The starting design is an 85-residue minibinder, modelled against a bacterial WG repeat-containing protein. All structures and binding effects described here are inferred by computation, and none has been measured.

Target sequence: MFDFSAEIKSFHSLGNVLLNTNISVYLAEMYADHCVEYKEYLLPDASKRFAYVLDDTLTISTESDGNIFSIGCNQNYKGLYKNLLYAGQEIGEIKKLTYRQRIFNGSIIIDEDFGFLFILPSPFDEIADSIDSIPSDLKLNEIYIGDYSFWDPCK

Starting design: GFNVEDFDPEVQKLFYEFIEILKRMEKNGITEEDLSELYLILKELKKRMTGKDLKEFFKFLKKNYRNAFIAFKYYLKKIMYNPLQ

The predicted pose of the binder on its target:
């Protein structure tokens, strides 16, 4: 079921976990077969969000009703986005393999795909306004998928 | 660029409320109460404006209220709000 080598599919799936599916589908397997770190977050509107971190590798984030709205991974994950990109990859290599990279509030969007992003680590999440101001050998250790289309200027 | 007066009065009010909280944070320090209020205002702004316009507002805030705005961005990341704000 869970597969830390599965293809990363923007807007859709990571680790064989599906966006917009209820976490209840995955609870039995994750607690039976994985080391799970569970976290709760209370939002200012009194709603809650939950995170399930499997084996320090895969992060599944849900709304209060259990709907999975975000799935992330770190460098322990072996699967690829479009057979090219992975968590832990150097930004210089990412630039060579892709057409366009844009920084949005501490995240990097690739080729206008607003369903996939890399996280910029501190301090570059604060100071970088352009991909060219970041050292080429900086590793981007975190990938997330979700629906980030609100920020798409062509939407 | 960004001009508050180009927006309808309801959005303008939200912009000014947002800015007043950032000013308060820069003067008096960061509090969780202020961060929570900023989140609620941001939620209302997202209902009323495009991501393109909100990005321009964020660029304005980063330029004029940098430290308070960065503290708010860090807070959003910690509560797992969409990493793209």
């Amino acid at each position: 079921m869970f597969d830390f080598s599965a293809e990363i599919k923007s807007f859709h799936s990571l680790g064989n976990v599906l966006l917009n599916t209820n976490i209840s589908v995955y609870l039995a397997e994750m607690y039976a077969d994985h080391c799970v770190e569970y976290k709760e977050y209370l939002l200012p509107d009194a709603s809650k969000r939950f995170a399930y971190v499997l084996d320090d590798t895969l992060t599944i984030s849900t709304e209060s009703d259990g709907n999975i709205f975000s799935i992330g991974c770190n460098q322990n994950y072996k699967g690829l986005y479009k057979n090219l990109l992975y968590a832990g990859q150097e930004i210089g290599e990412i630039k060579k393999l892709t057409y366009r990279q844009r920084i949005f509030n501490g995240s990097i969007i690739i080729d206008e795909d607003f369903g996939f992003l890399f996280i910029l680590p501190s301090p570059f999440d604060e100071i970088a306004d352009s991909i060219d101001s970041i050292p080429s050998d900086l590793k981007l250790n975190e990938i997330y998928i979700g629906d980030y289309s609100f920020w798409d200027p062509c939407k | 660029g960004f001009n508050v007066e180009d927006f309808d009065p309801e959005v303008q009010k939200l912009f000014y409320e947002f800015i007043e909280i950032l000013k308060r944070m820069e003067k008096n320090g960061i509090t969780e109460e202020d961060l929570s209020e900023l989140y609620l205002i941001l939620k209302e702004l997202k209902k009323r404006m495009t991501g393109k316009d909100l990005k321009e507002f964020f660029k304005f805030l980063k330029k004029n209220y940098r430290n308070a705005f960065i503290a708010f961005k860090y807070y959003l990341k910690k509560i797992m709000y969409n990493p793209l704000q």

The binder's second helix rests on target Pro44 and Asp45, while its third lies against target Phe104, Phe150 and Trp151. The fourth helix reaches target Glu126 and Leu43. Beyond it, the binder's tail sets Leu84 among largely hydrophobic target residues, including Leu117, Tyr148 and Trp151. Each candidate is made from, and compared with, the best design so far, called the reference.

The first candidate is Phe58Tyr+Gln85Leu. Phe58, in the third helix, grazes target Asn105 and Trp151, and the terminal Gln85 grazes the same tryptophan. Predicted binding strength seems level with the reference, which is retained. Tyr58 sits more firmly on both target residues and binder Pro83 gains a backbone hydrogen bond to target Ser107, but Leu85 remains peripheral. The added contacts bring no evident advantage.

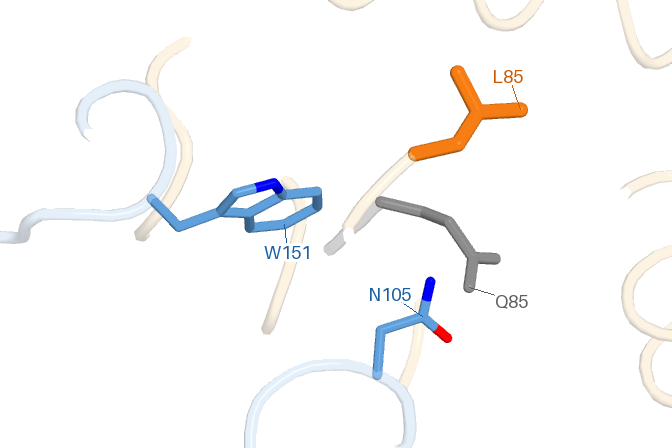
Gln85Leu is shown beside target Asn105 and Trp151, with the old side chain in gray, the new one in orange and target residues in blue. Only one of the repeated predictions is pictured each time, with dashes for its possible hydrogen bonds; the text counts only contacts that most of the models share.

Gly51Lys+Ile79Tyr changes a third-helix glycine that lightly touches target Phe150 and Trp151, and a fourth-helix isoleucine that rests on target Leu43. The variant's predicted affinity sinks far below that of the reference. No reliable bound arrangement emerges. Either larger side chain could crowd the interface, and their effects cannot be separated.

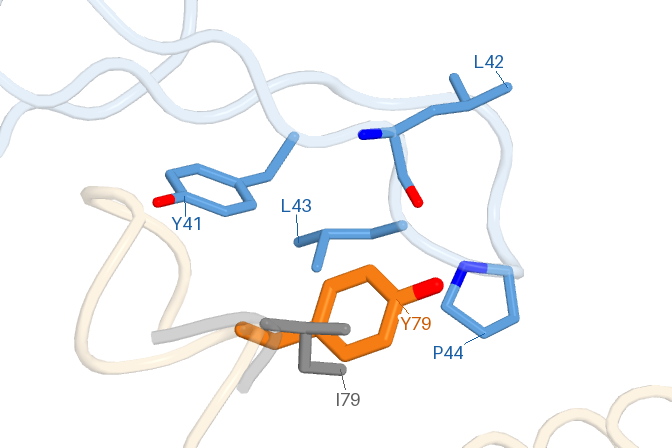
Ile79Tyr is laid onto the earlier design's pose, beside target Tyr41, Leu42, Leu43 and Pro44.

Ser36Gly+Gly51Ser alters the same glycine along with a second-helix serine that lies against target Pro44. Against the reference, the pair is predicted to lose on binding. Ser51 contacts target Phe150 and Trp151 and hydrogen-bonds to the Phe150 backbone, while Gly36 scarcely reaches target Pro44. The cost may come from lost packing and helix stability at position 36, or from fitting a side chain at position 51.

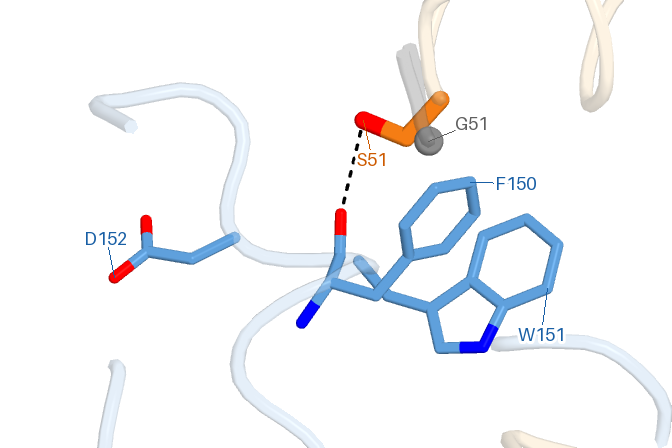
Gly51Ser is shown with target Phe150, Trp151 and Asp152.

Arg66Pro replaces a fourth-helix residue in marginal contact with target Ile127. All told, the variant is expected to bind far more weakly, and it cannot be placed on the target with confidence. Proline lacks the amide hydrogen that helical bonding requires, so a disturbed helix is a likelier cause than the loss of so slight a contact.

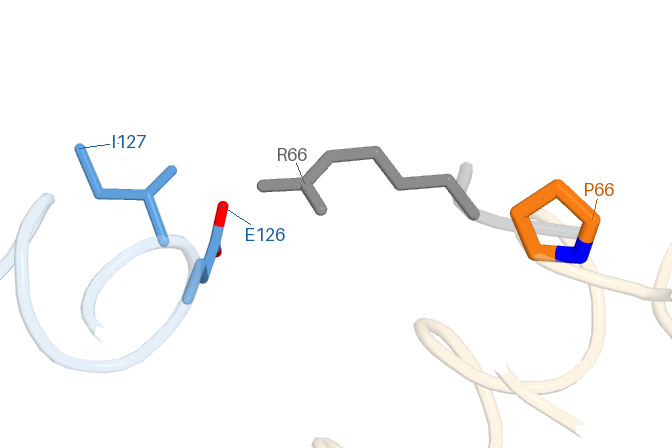
Arg66Pro is shown with target Glu126 and Ile127.

Met80Asp falls in the tail, where methionine lies against target Tyr41, Arg49 and Phe50. In the model, the substitution seems to hurt binding severely. There is no dependable complex to inspect, but a short, charged side chain is plausibly costly to bury against this partly aromatic surface.

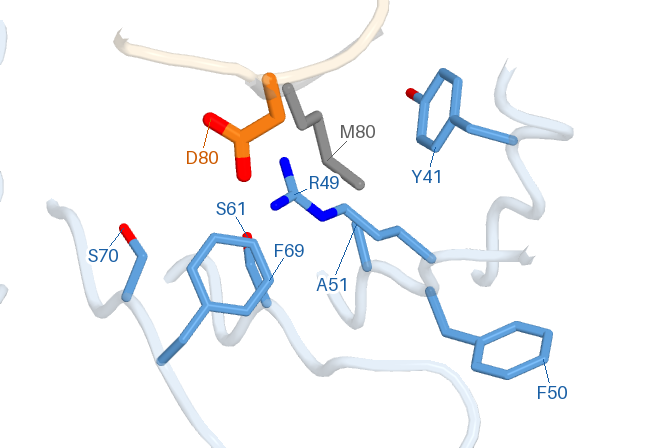
Met80Asp is laid onto the earlier design's pose, near target Tyr41, Arg49, Phe50 and Phe69.

In Lys55Met+Tyr74Arg, the outgoing third-helix lysine touches target Phe104 and sits near the like-charged target Arg102, while the fourth-helix tyrosine has no consistent partner. Computed binding strength is higher than for the reference, and this candidate takes its place. Met55 lies against target Phe104, Asn105 and Trp151, and Arg74 forms a salt bridge with target Glu126. Both the relief of repulsion and the new charge pair could contribute.

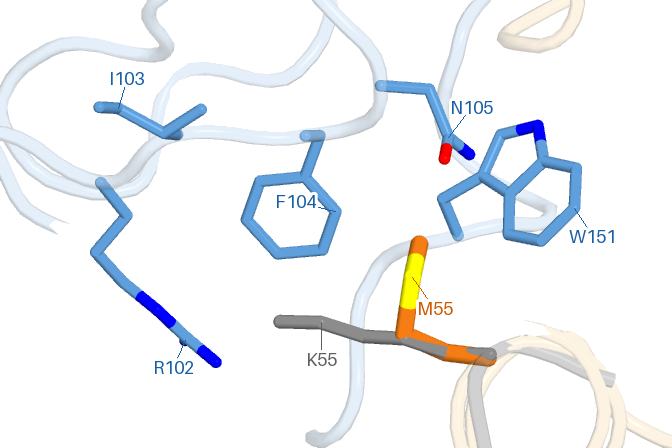
Lys55Met is shown with target Arg102, Phe104, Asn105 and Trp151.

Tyr39Ala+Arg74Asn exchanges that salt-bridging arginine and a second-helix tyrosine that covers target Leu43 and Pro44. The variant's modelled affinity drops below that of the reference. Ala39 reaches only target Pro44, and Asn74 offers target Glu126 a hydrogen bond in place of the salt bridge. Although contacts form elsewhere, binder Ser36, Tyr75 and Ile79 lose packing on the target's Leu43 and Pro44 patch. Looser packing and the missing charge are both plausible causes.

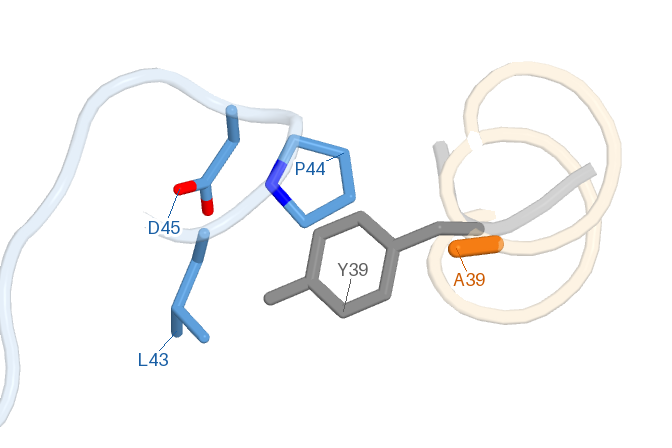
Tyr39Ala is shown with target Leu43, Pro44 and Asp45.

Gly51Leu replaces the glycine alone, which in the current reference makes a backbone-to-backbone hydrogen bond with target Phe150. Against the reference, it is predicted to lose heavily on binding, and no trustworthy pose is obtained. The two backbones probably approach too closely here to leave room for leucine.

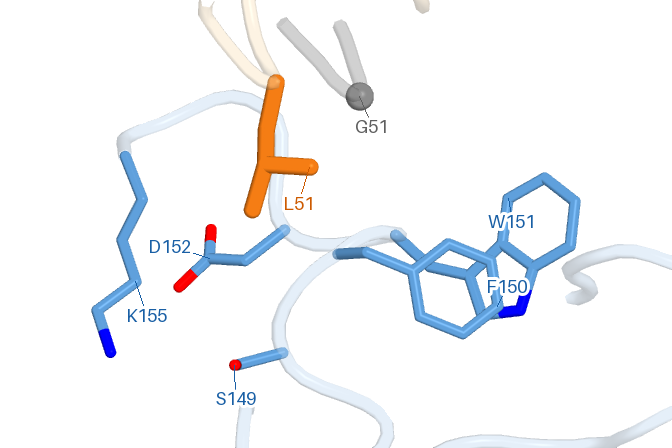
Gly51Leu is shown with target Ser149, Phe150, Trp151 and Asp152.

Gly51Leu+Lys73Trp combines that substitution with one at a fourth-helix lysine that skims target Asn105, Asp125 and Glu126. Overall, this variant is computed to bind far more weakly, again without a settled position on the target. Leu51 is enough to account for the result, so little can be said of the tryptophan except that it provides no rescue.

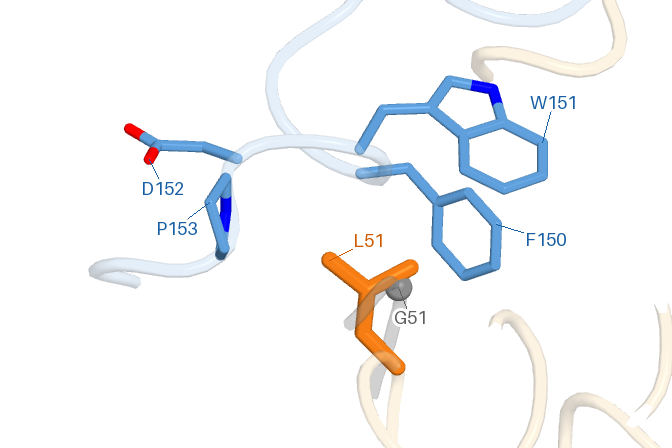
Gly51Leu is shown with target Phe150, Trp151, Asp152 and Pro153.

Met55Asp replaces the methionine lying against target Phe104, Asn105 and Trp151. The substitution is predicted to help binding, and the candidate becomes the reference. Asp55 still touches target Phe104 and Trp151. Elsewhere, binder Lys62 gains a hydrogen bond to the backbone of target Ile127, and binder Met80 loses a backbone hydrogen bond to target Arg49. A negative charge may suit the neighbourhood of target Arg102, although no salt bridge appears to support that reading.

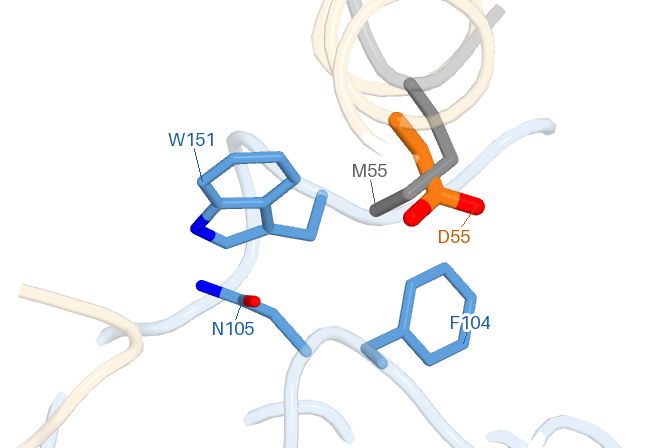
Met55Asp is shown with target Phe104, Asn105 and Trp151.

Met80Gln+Pro83Thr alters the tail, where Met80 now only brushes target Arg49 and Phe69, and Pro83 rests on target Ile119. Modelled binding strength seems level with the reference, which stays in place. Gln80 lies against target Tyr41, and Thr83 makes a backbone hydrogen bond to target Trp151. These positions may tolerate neutral polar residues, or the two effects may cancel.

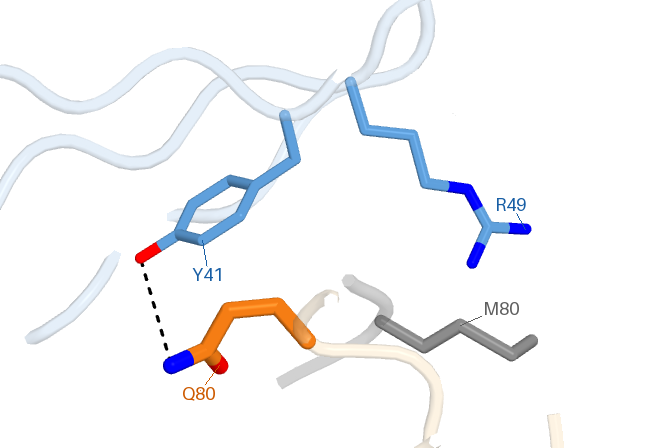
Met80Gln is shown with target Tyr41 and Arg49.

Ile79Val+Tyr81Ile spans the junction of the fourth helix and the tail. Ile79 contacts target Leu43, while Tyr81 hydrogen-bonds to target Lys39 and Tyr41 and lies against target Tyr41, Ala51 and Thr59. The variant's expected affinity falls far below that of the reference, and its placement is uncertain. Valine may be too short to reach its partner, or the β-branched isoleucine may fit the tail poorly.

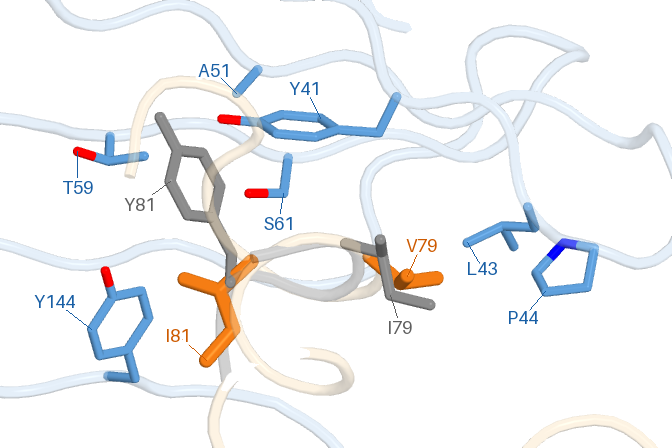
Ile79Val+Tyr81Ile is laid onto the earlier design's pose, near target Tyr41, Leu43, Ala51 and Thr59.

Met49Ile+Tyr81Pro replaces the same tyrosine, together with a loop methionine in faint contact with target Phe150. Against the reference, the pair is predicted to win on binding, and both substitutions are carried forward. Ile49 remains marginal, while Pro81 sits on target Tyr41 and Ser61. Binder Asn82 gains a hydrogen bond to target Ser70, though Gln85 loses its packing on target Tyr148. The tyrosine's hydrogen bonds thus appear dispensable. Proline may hold the tail in a favorable shape, but its effect is not isolated from that of Ile49.

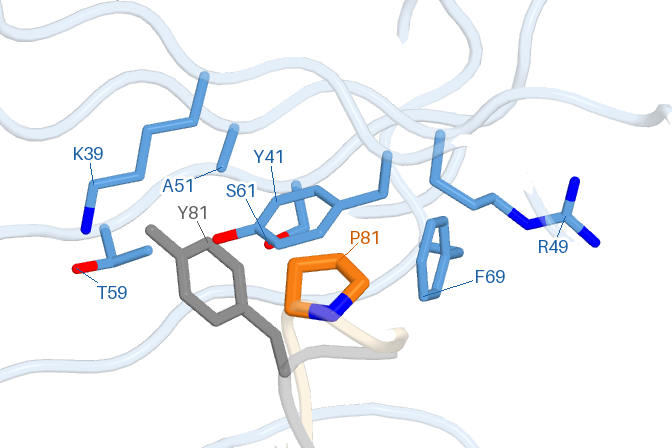
Tyr81Pro is shown with target Lys39, Tyr41, Thr59 and Ser61.

Tyr39Phe+Gly51Ser changes the tyrosine over target Leu43 and Pro44 and the glycine bonded to the backbone of target Phe150. All told, the variant is expected to bind far more weakly. Phe39 preserves the packing, and Ser51 hydrogen-bonds to that backbone while touching target Phe150 and Trp151. However, binder Lys52 loses its contact with target Pro153, as does Asp55 with target Phe104 and Trp151. This suggests that serine displaces the third helix, although a cost from the missing tyrosine hydroxyl cannot be excluded.

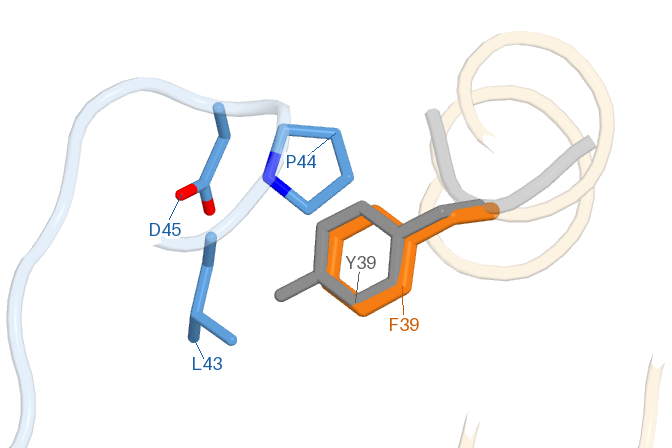
Tyr39Phe is shown with target Leu43, Pro44 and Asp45.

Asp55Leu replaces the aspartate that touches target Phe104 and Trp151. In the model, it seems to hurt binding. Leu55 keeps only the phenylalanine contact, and binder Lys52 and Phe58 lose their packing on target Pro153 and Trp151, respectively. With aspartate outranking both methionine and leucine, the position appears to prefer a short, acidic side chain despite its aromatic neighbours.

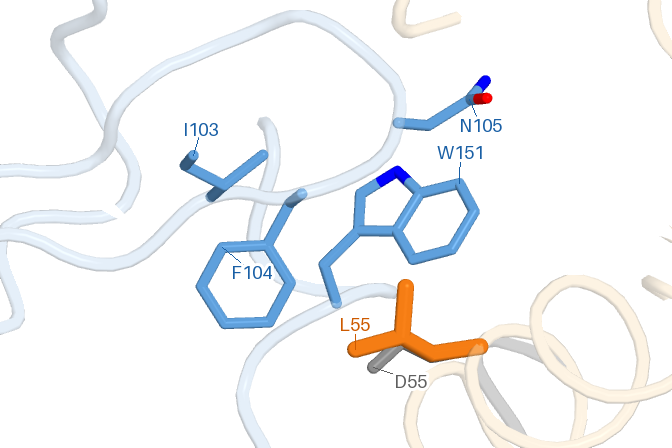
Asp55Leu is shown with target Ile103, Phe104, Asn105 and Trp151.

Leu54Asp changes the adjacent third-helix residue, which nestles against target Phe150 and Trp151. Predicted binding strength is lower than for the reference. Asp54 retains only target Phe150, and binder Asp55 and Phe58 also lose their packing on the tryptophan. Leucine probably supplies a nonpolar surface for these rings that a carboxylate cannot replace.

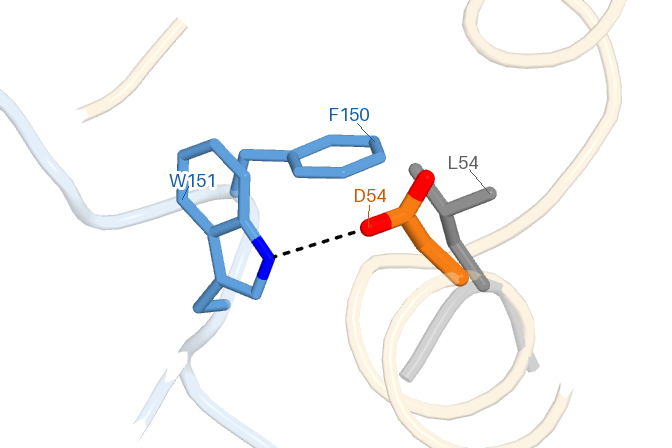
Leu54Asp is shown with target Phe150 and Trp151.

Leu40Pro falls in the second helix, where leucine rests on target Pro44 and Asp45. The variant's computed affinity sinks far below that of the reference. Pro40 makes no lasting contact, and new contacts from binder Tyr39 to target Asp45 and from binder Pro83 to target Asn105 do not compensate. Proline probably distorts the helix as well as removing the leucine's packing.

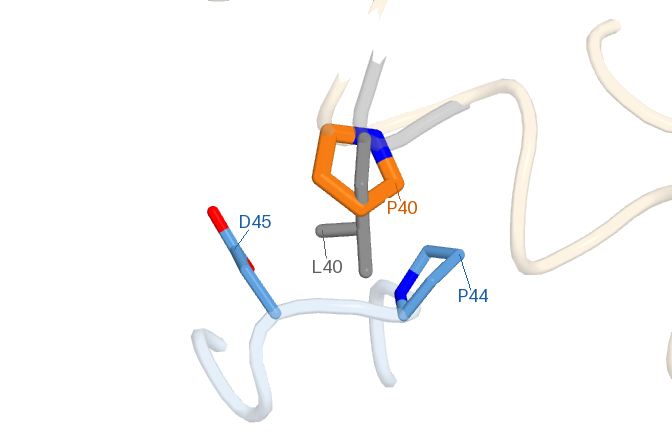
Leu40Pro is shown with target Pro44 and Asp45.

Arg74Asp+Leu84Val changes the partner of target Glu126 and the tail leucine, which sits among target Phe104, Ser107, Leu117, Tyr148 and Trp151 and makes a backbone hydrogen bond to the tryptophan. Against the reference, the pair is predicted to lose on binding. Asp74 puts a negative charge beside the glutamate, and Val84 keeps only target Leu117 and Tyr148. Repulsion and an underfilled pocket may each contribute.

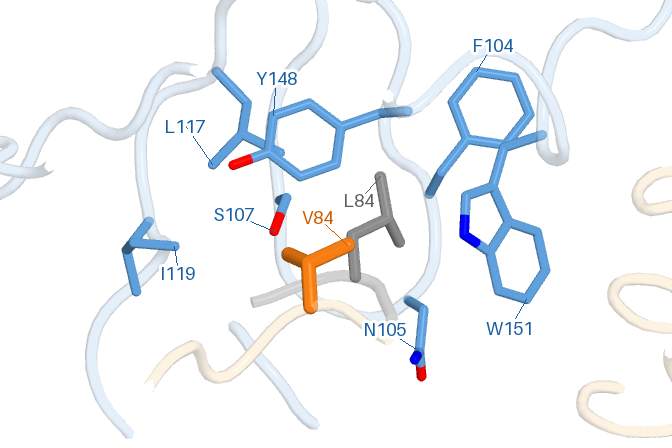
Leu84Val is shown with target Phe104, Ser107, Leu117, Tyr148 and Trp151.

Ile70His+Lys77Arg alters the fourth helix, where Ile70 lies against target Glu126 and Lys77 forms a salt bridge with target Asp125. On balance, the variant is expected to bind more weakly. Yet His70 adds a hydrogen bond to the glutamate's backbone, and Arg77 pairs with both acidic residues. The contacts do not explain the loss.

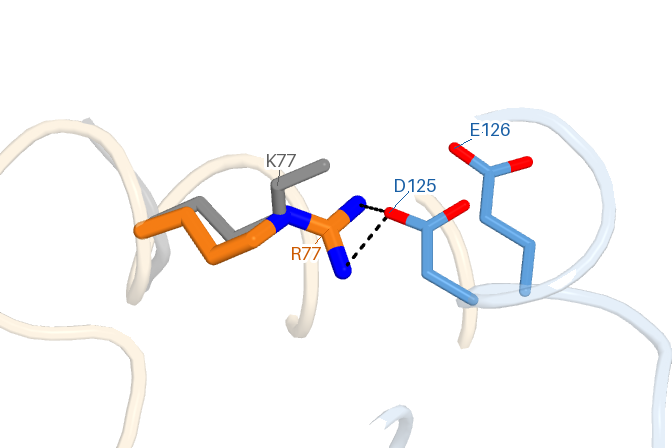
Lys77Arg is shown with target Asp125 and Glu126.

The best design overall is Met49Ile+Lys55Asp+Tyr74Arg+Tyr81Pro. It is predicted to bind far better than the starting design, and its interface is modelled with confidence.

Final design: GFNVEDFDPEVQKLFYEFIEILKRMEKNGITEEDLSELYLILKELKKRITGKDLDEFFKFLKKNYRNAFIAFKRYLKKIMPNPLQ

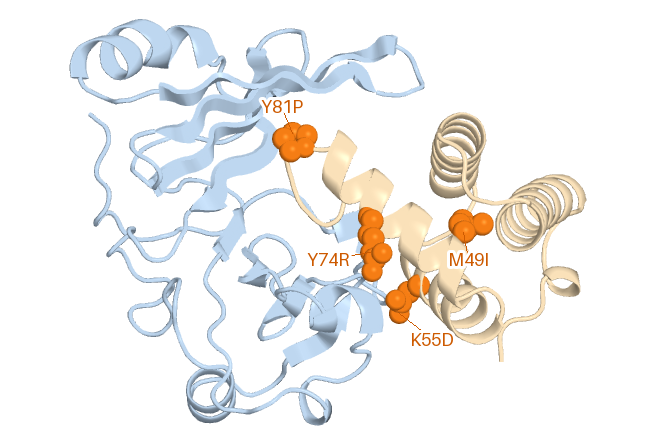
The whole final complex is shown with the target in pale blue, the binder in pale orange and the side chains that differ from the start as orange spheres.

Around target Phe150 and Trp151, the predictions favor a closely seated third helix, with glycine at binder position 51 to let the backbones meet, leucine at 54 and an aromatic ring at 58. At position 55, near target Phe104 and Arg102, they prefer aspartate to methionine or leucine. The target's acidic Asp125, Glu126 and Asp129 are met by positive charges at binder positions 77, 74 and 62. Target Leu43, Pro44 and Asp45 are covered by the bulky binder residues Tyr39, Leu40 and Ile79, with Lys43 supplying a salt bridge. In the tail, the favored arrangement has proline at 81, tested only alongside Ile49, a hydrogen-bonding asparagine at 82 and leucine filling the pocket at 84.

The predictions disfavor proline at helical positions 40 and 66 and aspartate at 54 or 80. They also rank lower every candidate with a side chain at 51, and the paired substitutions that remove the positive charge at 74, replace Ile79 or shorten Leu84. Extra hydrogen bonds and salt bridges do not by themselves signal better predicted binding, so each substitution is best judged by how the surrounding interface fares as well.